Substitutions in a helical minibinder against a cupin domain

The surface this binder covers consists of a short helix near the target's C-terminus, the loops on either side of it, and several neighboring loops and a strand of the cupin fold. It mixes exposed prolines and other nonpolar side chains with polar and charged groups. The target is a cupin type-2 domain-containing protein from an unclassified Candidatus Bathyarchaeota archaeon, and the binder is an 81-residue miniprotein that meets it with two helices.

Target sequence: MVSQDRESVFRRTDNKANATTDTTKIDFFEIHPNFKVRVVGNGSNMTMIYLIAQPGATLPEHKHPHEHLGYCLKGEGTFRIGDETYAIRKDHSFTIPPNIPHSLKITSKEEYVAIEVFSPSRPDLLRKTFKPEETK

Starting binder sequence: SPEETARQEAFALHILTTLRANHRYWTQQLAQAQANDNGSPESQELIQQAEDELEEIEEFYVEIQAALERIRAKRRRERQQ

Computed backbone of the complex, before any changes:
């Protein structure tokens, strides 16, 4: 499947995606020590992940151009978003605008679990899902 | 197993669809950033960001095309066994 007109190939869209997915068999991968995710949804414009982090773990400050929303299902943490600090716990949500630096520290004694959504989609996360032991 | 290889092909095709949409998005972002470029470090950062995203997308596209070819070759062999 090789195209001489790369831009022509990139303009085409195929929207035939599964309507529902049992995500329990999807492998986790680490994004940072003690932070692991699985991609549980991916559309043309959005990527959704399921994140699990261990007590005491810290995801260091970073930023990305993707708008980033999340919802905490379990556990507690402290978000730094821009210059402000926020506590997050079960049933809290968060919104991180594009390119705003943020970090997360898990402050609960139990695992932190969240669903997070990015827009536009994150093919870099799909890349990590697609390449198991034999590719990097 | 033939079932696993078929799932790998479907996933690779899904990734190609995602890359096409993502490439369109970042191509539009790059054009907008270039049109709005006023020479400031901030405007140059937006251009570089879009260029970096496009480079990663194009690199991954090449990887997926190579992987898809390998998967399809494996499916042909499985049908012959």
């Amino acid at each position: 499947m090789v195209s001489q007109d790369r831009e022509s190939v990139f303009r085409r869209t195929d929207n035939k995606a599964n309507a529902t997915t049992d995500t329990t068999k999807i492998d986790f991968f680490e994004i940072h020590p003690n932070f692991k995710v699985r991609v549980v949804g991916n559309g043309s414009n959005m990527t959704m992940i399921y994140l699990i982090a261990q007590p005491g773990a810290t995801l260091p400050e970073h930023k990305h151009p993707h708008e980033h929303l999340g919802y905490c299902l379990k556990g507690e943490g402290t978000f730094r978003i821009g210059d402000e600090t926020y506590a997050i716990r079960k049933d809290h949500s968060f919104t991180i605008p594009p390119n705003i630096p943020h970090s997360l520290k898990i402050t609960s004694k139990e695992e932190y679990v969240a669903i997070e959504v990015f827009s536009p989609s994150r093919p870099d996360l799909l890349r990590k899902t697609f390449k198991p032991e034999e590719t990097k | 197993s033939p079932e696993e290889t078929a799932r790998q092909e479907a996933f690779a095709l899904h990734i190609l669809t995602t890359l096409r949409a993502n490439h369109r998005y970042w191509t539009q972002q790059l054009a907008q950033a270039q049109a709005n470029d006023n020479g400031s470090p901030e405007s140059q950062e937006l251009i570089q960001q879009a260029e970096d995203e496009l480079e990663e997308i194009e690199e991954f596209y090449v990887e997926i095309q190579a992987a898809l070819e390998r998967i399809r070759a494996k499916r042909r062999r499985e049908r012959q066994q």

Every structure and outcome here reflects how a prediction model sees the interface, and none comes from an experiment. Each design is made from the best one so far, the incumbent, and compared with it. Substituted residues always belong to the binder, and the partners they touch belong to the target.

The first design makes E56D and E59K in the second helix, where Glu56 grazes the target's Arg127 and Glu59 forms a salt bridge with it. It ranks about level with the starting binder, which remains the incumbent. Neither new side chain keeps a steady contact, so that salt bridge appears dispensable.

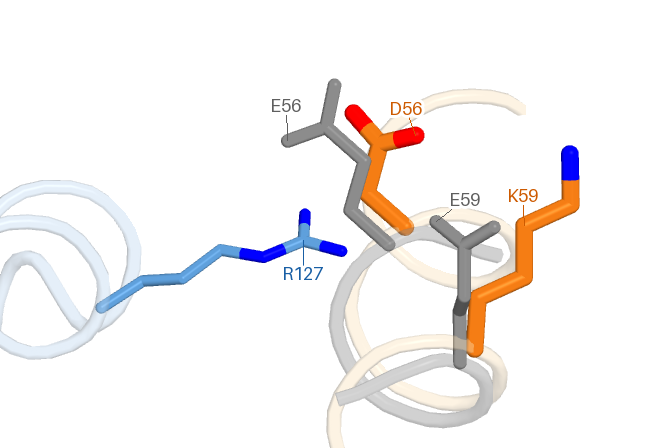
E59K and E56D near the target's Arg127, with old side chains in gray, new ones in orange and target residues in blue. These views use one predicted model apiece and draw its polar contacts as dashes; the description keeps to bonds found in a majority of the models.

Q8L in the first helix and E56F in the second replace residues that only brush Phe130 and Arg127, respectively. Predicted affinity increases, and this becomes the incumbent. The binder shifts, Leu8 rests against Thr135, and Phe56 lies across Pro123, Asp124 and Arg127, while Glu59 loses its salt bridge. Added nonpolar contact probably explains the gain, though either substitution could be responsible.

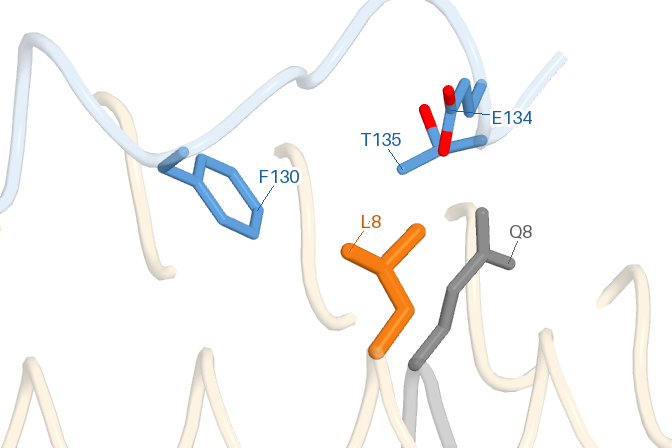
Q8L with the target's Phe130, Glu134 and Thr135.

H14N and T18S alter the first helix, where His14 and Thr18 both hydrogen-bond to Asn42, and Thr18 also touches Leu126. The design underperforms in silico. In a shifted pose, Asn14 still bonds to Asn42, but Ser18 turns to Ser121. Losing the threonine methyl group, and with it the contact to Leu126, may be the cost.

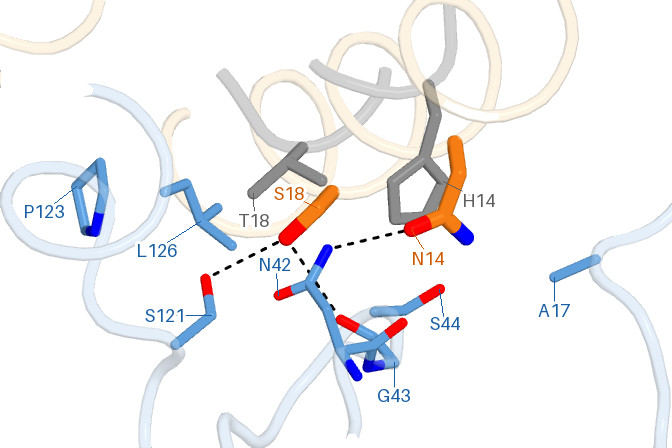
T18S and H14N with the target's Asn42, Ser121 and Leu126.

Further along that helix come N22F and Y25I. Asn22 hydrogen-bonds to the side chain and backbone of Ser121 and touches Pro123, while Tyr25 leans on Pro120. Predicted affinity decreases sharply. Phe22 lodges among Asn42, Ser121, Pro123 and Leu126, and Ile25 moves to Ser44 and Asn45. The binder's Phe11, Ala12 and His14 each lose a contact, which suggests that the bulky ring levers the helix out of place.

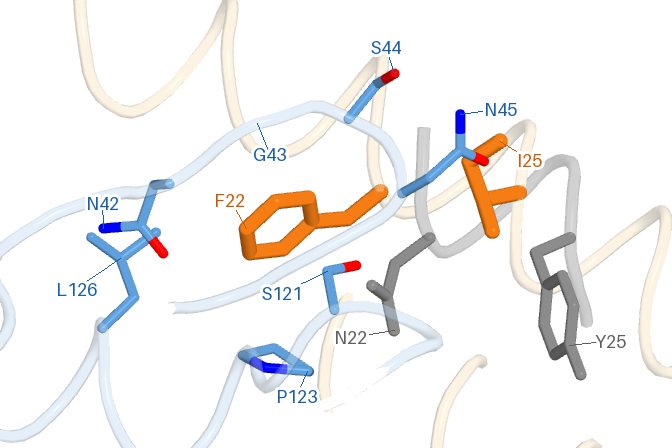
N22F and Y25I with the target's Asn42, Ser44, Asn45, Ser121 and Pro123.

F60L and K74R both fall in the second helix. Phe60 sits against Pro123 and Arg127, and Lys74 just reaches Thr135 and Lys136. By the model, this design is far less likely to bind. It cannot be placed on the target with confidence, so there are no new contacts to explain the drop.

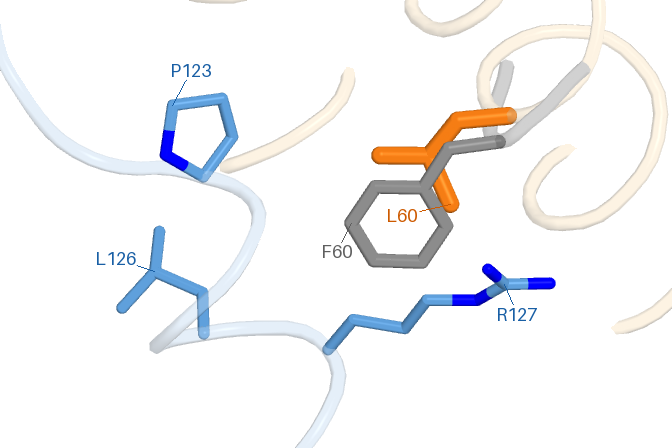
F60L, overlaid on the incumbent's pose, with the target's Pro123, Leu126 and Arg127.

F11V and F56R replace the ring lying on Thr129 and Phe130 and the one spanning Pro123, Asp124 and Arg127. The pair is computed to be strongly unfavorable, and no reliable binding pose emerges. Arg56 would bring a positive charge close to Arg127, a plausible problem, but its effect cannot be separated from that of Val11.

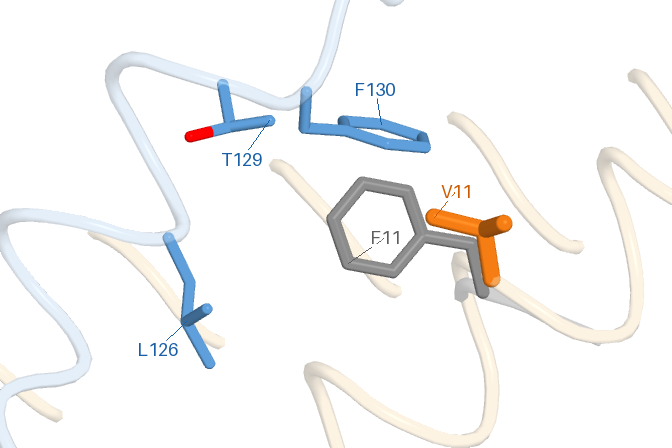
F11V, overlaid on the incumbent's pose, with the target's Leu126, Thr129 and Phe130.

In the second helix, E45R replaces the salt-bridge partner of Lys63, and A67L enlarges a residue facing Phe130. The design ranks lower. Arg45 finds no stable partner, as might be expected beside a lysine. Leu67 still meets Phe130, but the binder shifts and its Phe11 leaves Thr129, so crowding may contribute too.

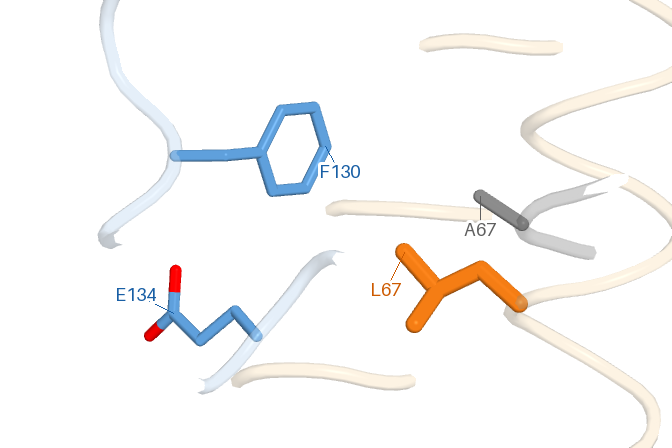
A67L with the target's Phe130 and Glu134.

The next design combines T17N, F56Q, F60D and K74L. Both phenylalanines lie on Pro123 and Arg127, with Phe56 also on Asp124, while Thr17 skims the target's Arg12 and Lys74 skims Thr135 and Lys136. Predicted affinity is essentially unchanged, and the incumbent stays. Asn17 and Gln56 make no lasting contact and Leu74 only grazes Glu134, but Asp60 forms a salt bridge with Arg127. The binder resettles, bringing its Ile15 and Ile64 against Arg127 and its Thr18 against Pro123. These gains may offset the loss of both rings.

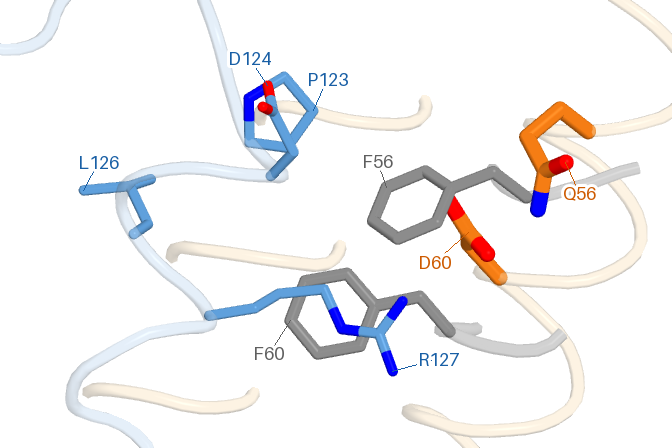
F60D and F56Q with the target's Pro123, Asp124, Leu126 and Arg127.

N22D puts a charge on the residue that bonds to Ser121 and touches Pro123, and K74Y changes the lysine near Thr135 and Lys136. This design underperforms the incumbent in silico. Asp22 keeps the side-chain bond to Ser121 but loses the backbone bond and the proline, and Tyr74 holds on to nothing. A carboxylate may be costly to bury in this spot.

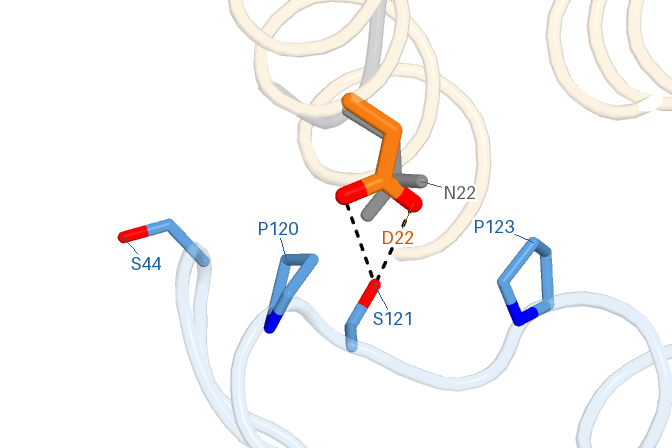
N22D with the target's Ser44, Pro120, Ser121 and Pro123.

L8R, A12M, F56Q and K74R come together. Beforehand, Leu8 touches Thr135, Ala12 faces Phe130, Phe56 covers Pro123, Asp124 and Arg127, and Lys74 lies at the fringe near Lys136. Predicted affinity decreases. Arg8 gains a salt bridge and a backbone hydrogen bond with Glu134, Met12 reaches Phe130 and Thr135, Arg74 bonds to the backbone of Lys136, and Gln56 keeps only Asp124. Meanwhile the binder's Phe11 leaves Thr129 and Phe130, and its Ile15 leaves Leu126. New polar contacts at the edge apparently fail to repay packing lost nearer the center.

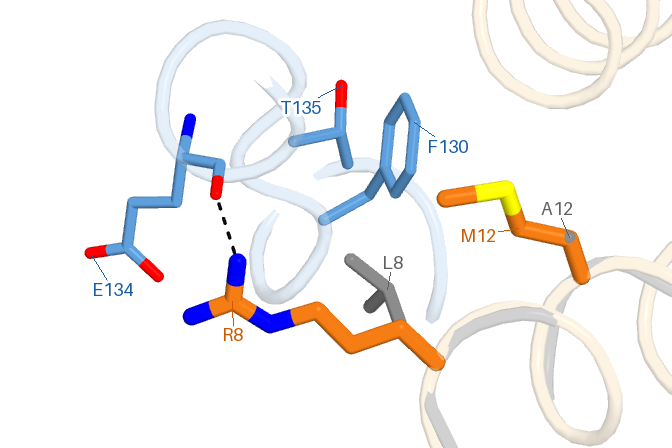
L8R and A12M with the target's Phe130, Glu134 and Thr135, the old binder overlaid on the new pose.

L19R changes a first-helix residue that rests on Pro123, and E53D shortens a second-helix residue within slight reach of Pro65 and His66. The design ranks far lower, and the model finds no convincing way to dock it. Forcing a long, charged side chain against the nonpolar proline is the likelier cause, although it is not tested alone.

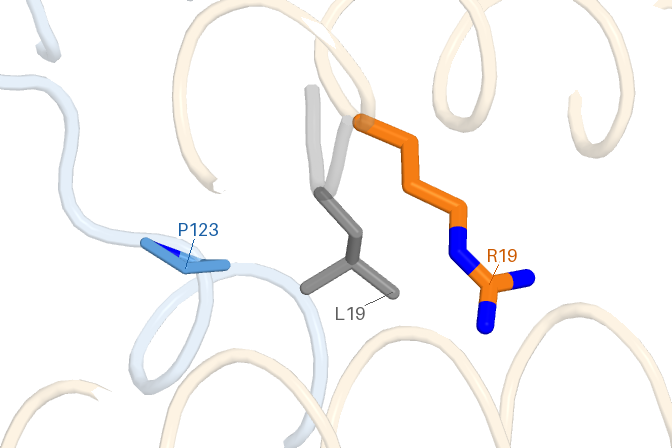
L19R, overlaid on the incumbent's pose, with the target's Pro123.

F11Q, H14N, T18S and W26F run along the first helix. Phe11 touches Thr129 and Phe130, His14 and Thr18 bond to Asn42, and Trp26 lies against Pro65 and Pro120. The design outperforms the incumbent in silico and takes its place. Gln11 retains Phe130, Asn14 bonds to both the side chain and backbone of Asn42, Ser18 bonds to Ser121, and Phe26 keeps both prolines. As the pose adjusts, the binder's Glu53 reaches Pro65 and its Ala67 reaches Pro132. H14N and T18S ranked lower by themselves, so the gain seems to need F11Q, W26F or both, perhaps because smaller side chains let the helix seat differently.

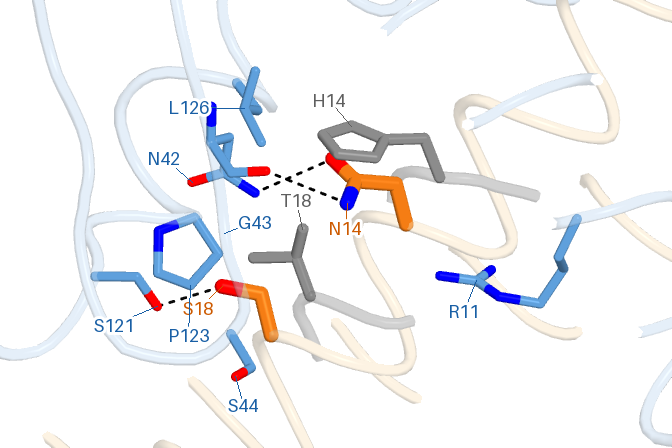
T18S and H14N with the target's Asn42, Ser44, Ser121 and Leu126.

E4S, Q11R, N14F and F56L are made next. Glu4 is marginally in touch with Thr135, Gln11 lies on Phe130, Asn14 bonds to Asn42, and Phe56 spans Pro123, Asp124 and Arg127. Predicted affinity falls steeply. Ser4 has no steady partner, Arg11 bonds to Thr129, and Leu56 no longer reaches Arg127. Phe14 trades its predecessor's hydrogen bonds for nonpolar contact with the target's Ala17, Asn42 and Gly43. The binder's Leu8, Ile15 and Ala67 all lose contacts, so the larger residues at 11 and 14 may be displacing it.

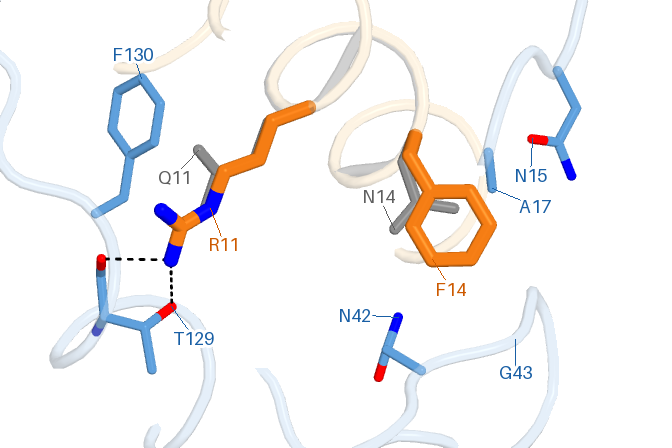
N14F and Q11R with the target's Asn42, Gly43, Thr129 and Phe130, the old binder overlaid on the new pose.

N14T changes the residue bonded to Asn42, and F60L the ring on Pro123 and Arg127. The model rates this about equal to the incumbent, which is retained. In a shifted pose, Thr14 meets the target's Phe10 and bonds to the backbone of its Arg11, while Leu60 keeps Arg127. Leucine is thus tolerated at 60 here, so its earlier poor showing probably depended on the accompanying K74R or on the rest of that sequence.

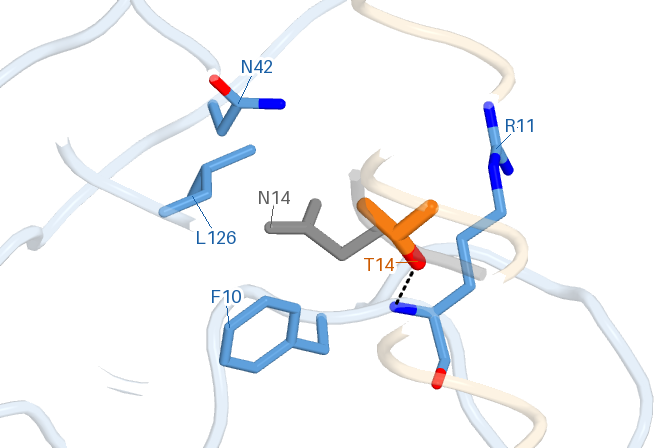
N14T with the target's Phe10, Arg11 and Asn42.

A21N enlarges a first-helix residue touching Ser44, and E63Q neutralizes a second-helix glutamate paired with Arg127. The combination is computed to be unfavorable. Asn21 adds a hydrogen bond to the backbone of Ser44, but Gln63 has no persistent contact. This salt bridge may matter more than the one from Glu59, though crowding at 21 could also be responsible.

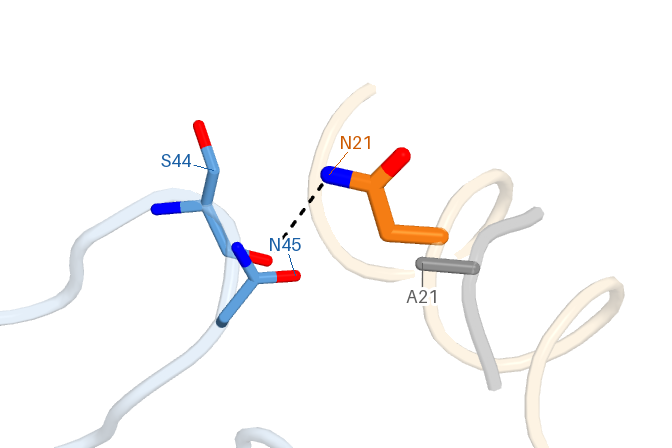
A21N with the target's Ser44 and Asn45.

E45M and F60P replace the partner of Lys63 and the ring on Pro123 and Arg127. The ranking hardly moves, and the incumbent stands. Met45 only grazes Lys63, and Pro60 still touches Arg127. The binder's Ile15 and Ser18 gain contacts as its Leu8, Asn14 and Phe56 lose some. Proline usually disrupts a helix, so this tolerance deserves caution.

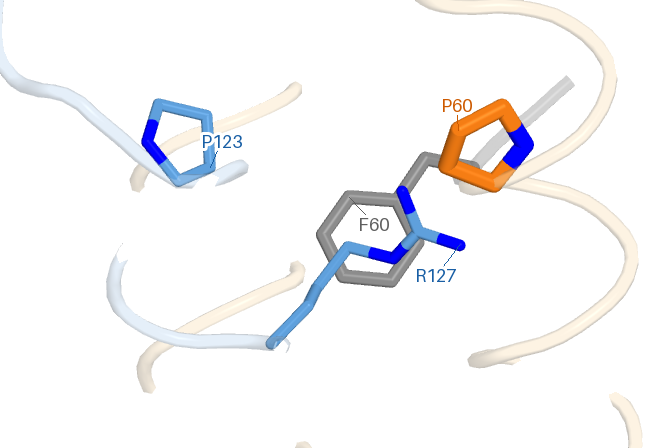
F60P with the target's Pro123 and Arg127.

Of the residues changed by E9I, A21L, L46M and R72M, Ala21 touches Ser44, Leu46 brushes Asn99, and Glu9 and Arg72 have no steady partner. The design is less likely to bind, by the model. The new side chains have the same partners as the old, but the pose shifts, costing the binder's Asn14 its backbone bond to Asn42 and its Gln49 the contact with Pro65. As with Asn21, extra bulk beside Ser44 is a possible cause.

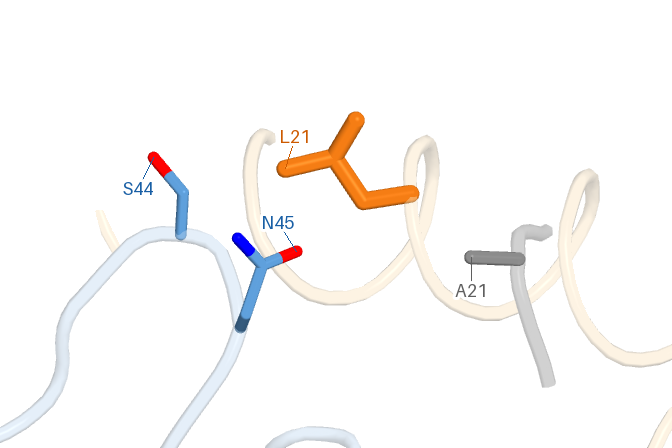
A21L with the target's Ser44 and Asn45.

N22A removes the amide that bonds to Ser121 and touches Pro123, and I64V trims a second-helix residue lying on Phe130. Predicted affinity increases, and the design becomes the incumbent. Ala22 only skims Pro120 and Ser121, and Val64 keeps Phe130. The binder shifts so that its Ser18 touches Ser44 and makes a backbone hydrogen bond to Ser121, and its Phe60 meets Leu126, although Leu8 and Ile15 each give up a contact. The smaller side chains may allow a better fit, but neither can be credited alone.

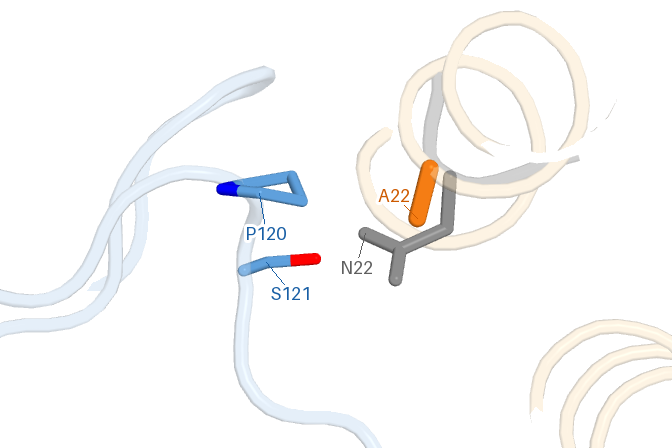
N22A with the target's Pro120 and Ser121, the old binder overlaid on the new pose.

This design is the best of the run. It carries Q8L, F11Q, H14N, T18S, N22A, W26F, E56F and I64V, ranks far above the starting binder, and has a confidently predicted interface.

Final binder sequence: SPEETARLEAQALNILTSLRAAHRYFTQQLAQAQANDNGSPESQELIQQAEDELEFIEEFYVEVQAALERIRAKRRRERQQ

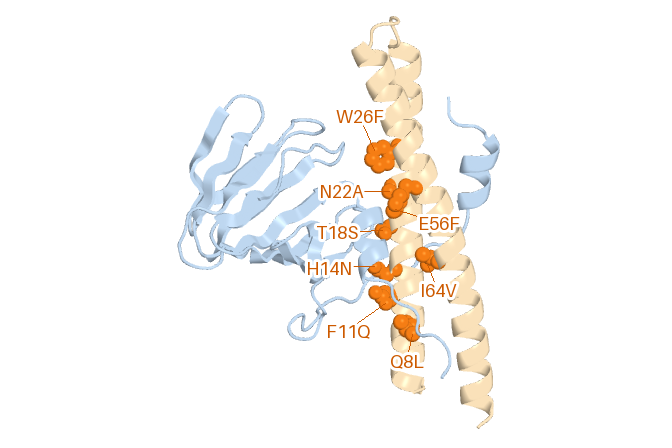
The final complex, with the target in pale blue, the binder in pale orange and side chains that differ from the start as orange spheres.

On this target, the predictions favor a binder that covers Phe130 and the exposed prolines with closely fitting, mostly nonpolar side chains. The binder's Gln11, Ala12, Ile15, Val64 and Ala67 surround Phe130, and its Leu8 rests on Pro132. Its Leu19, Phe56 and Ile57 cover Pro123, while aromatic rings at 25 and 26 lie on Pro120, the latter also reaching Pro65. Small polar residues at binder positions 14 and 18 suit Asn42 and Ser121, and alanine suits 21 and 22. An acid at 63 is favored opposite the target's Arg127, whereas the acids at 45 and 59 seem more expendable and position 60 accepts varied chemistry in some sequences.

The predictions argue against bulk at binder positions 12, 14, 21, 22 and 67, against aspartate at 22, and against arginine at 8, 11, 19, 45 and 56, although each of these was tried only alongside other substitutions. Overall, they favor well-seated helices over extra hydrogen bonds or salt bridges gained at the expense of central packing.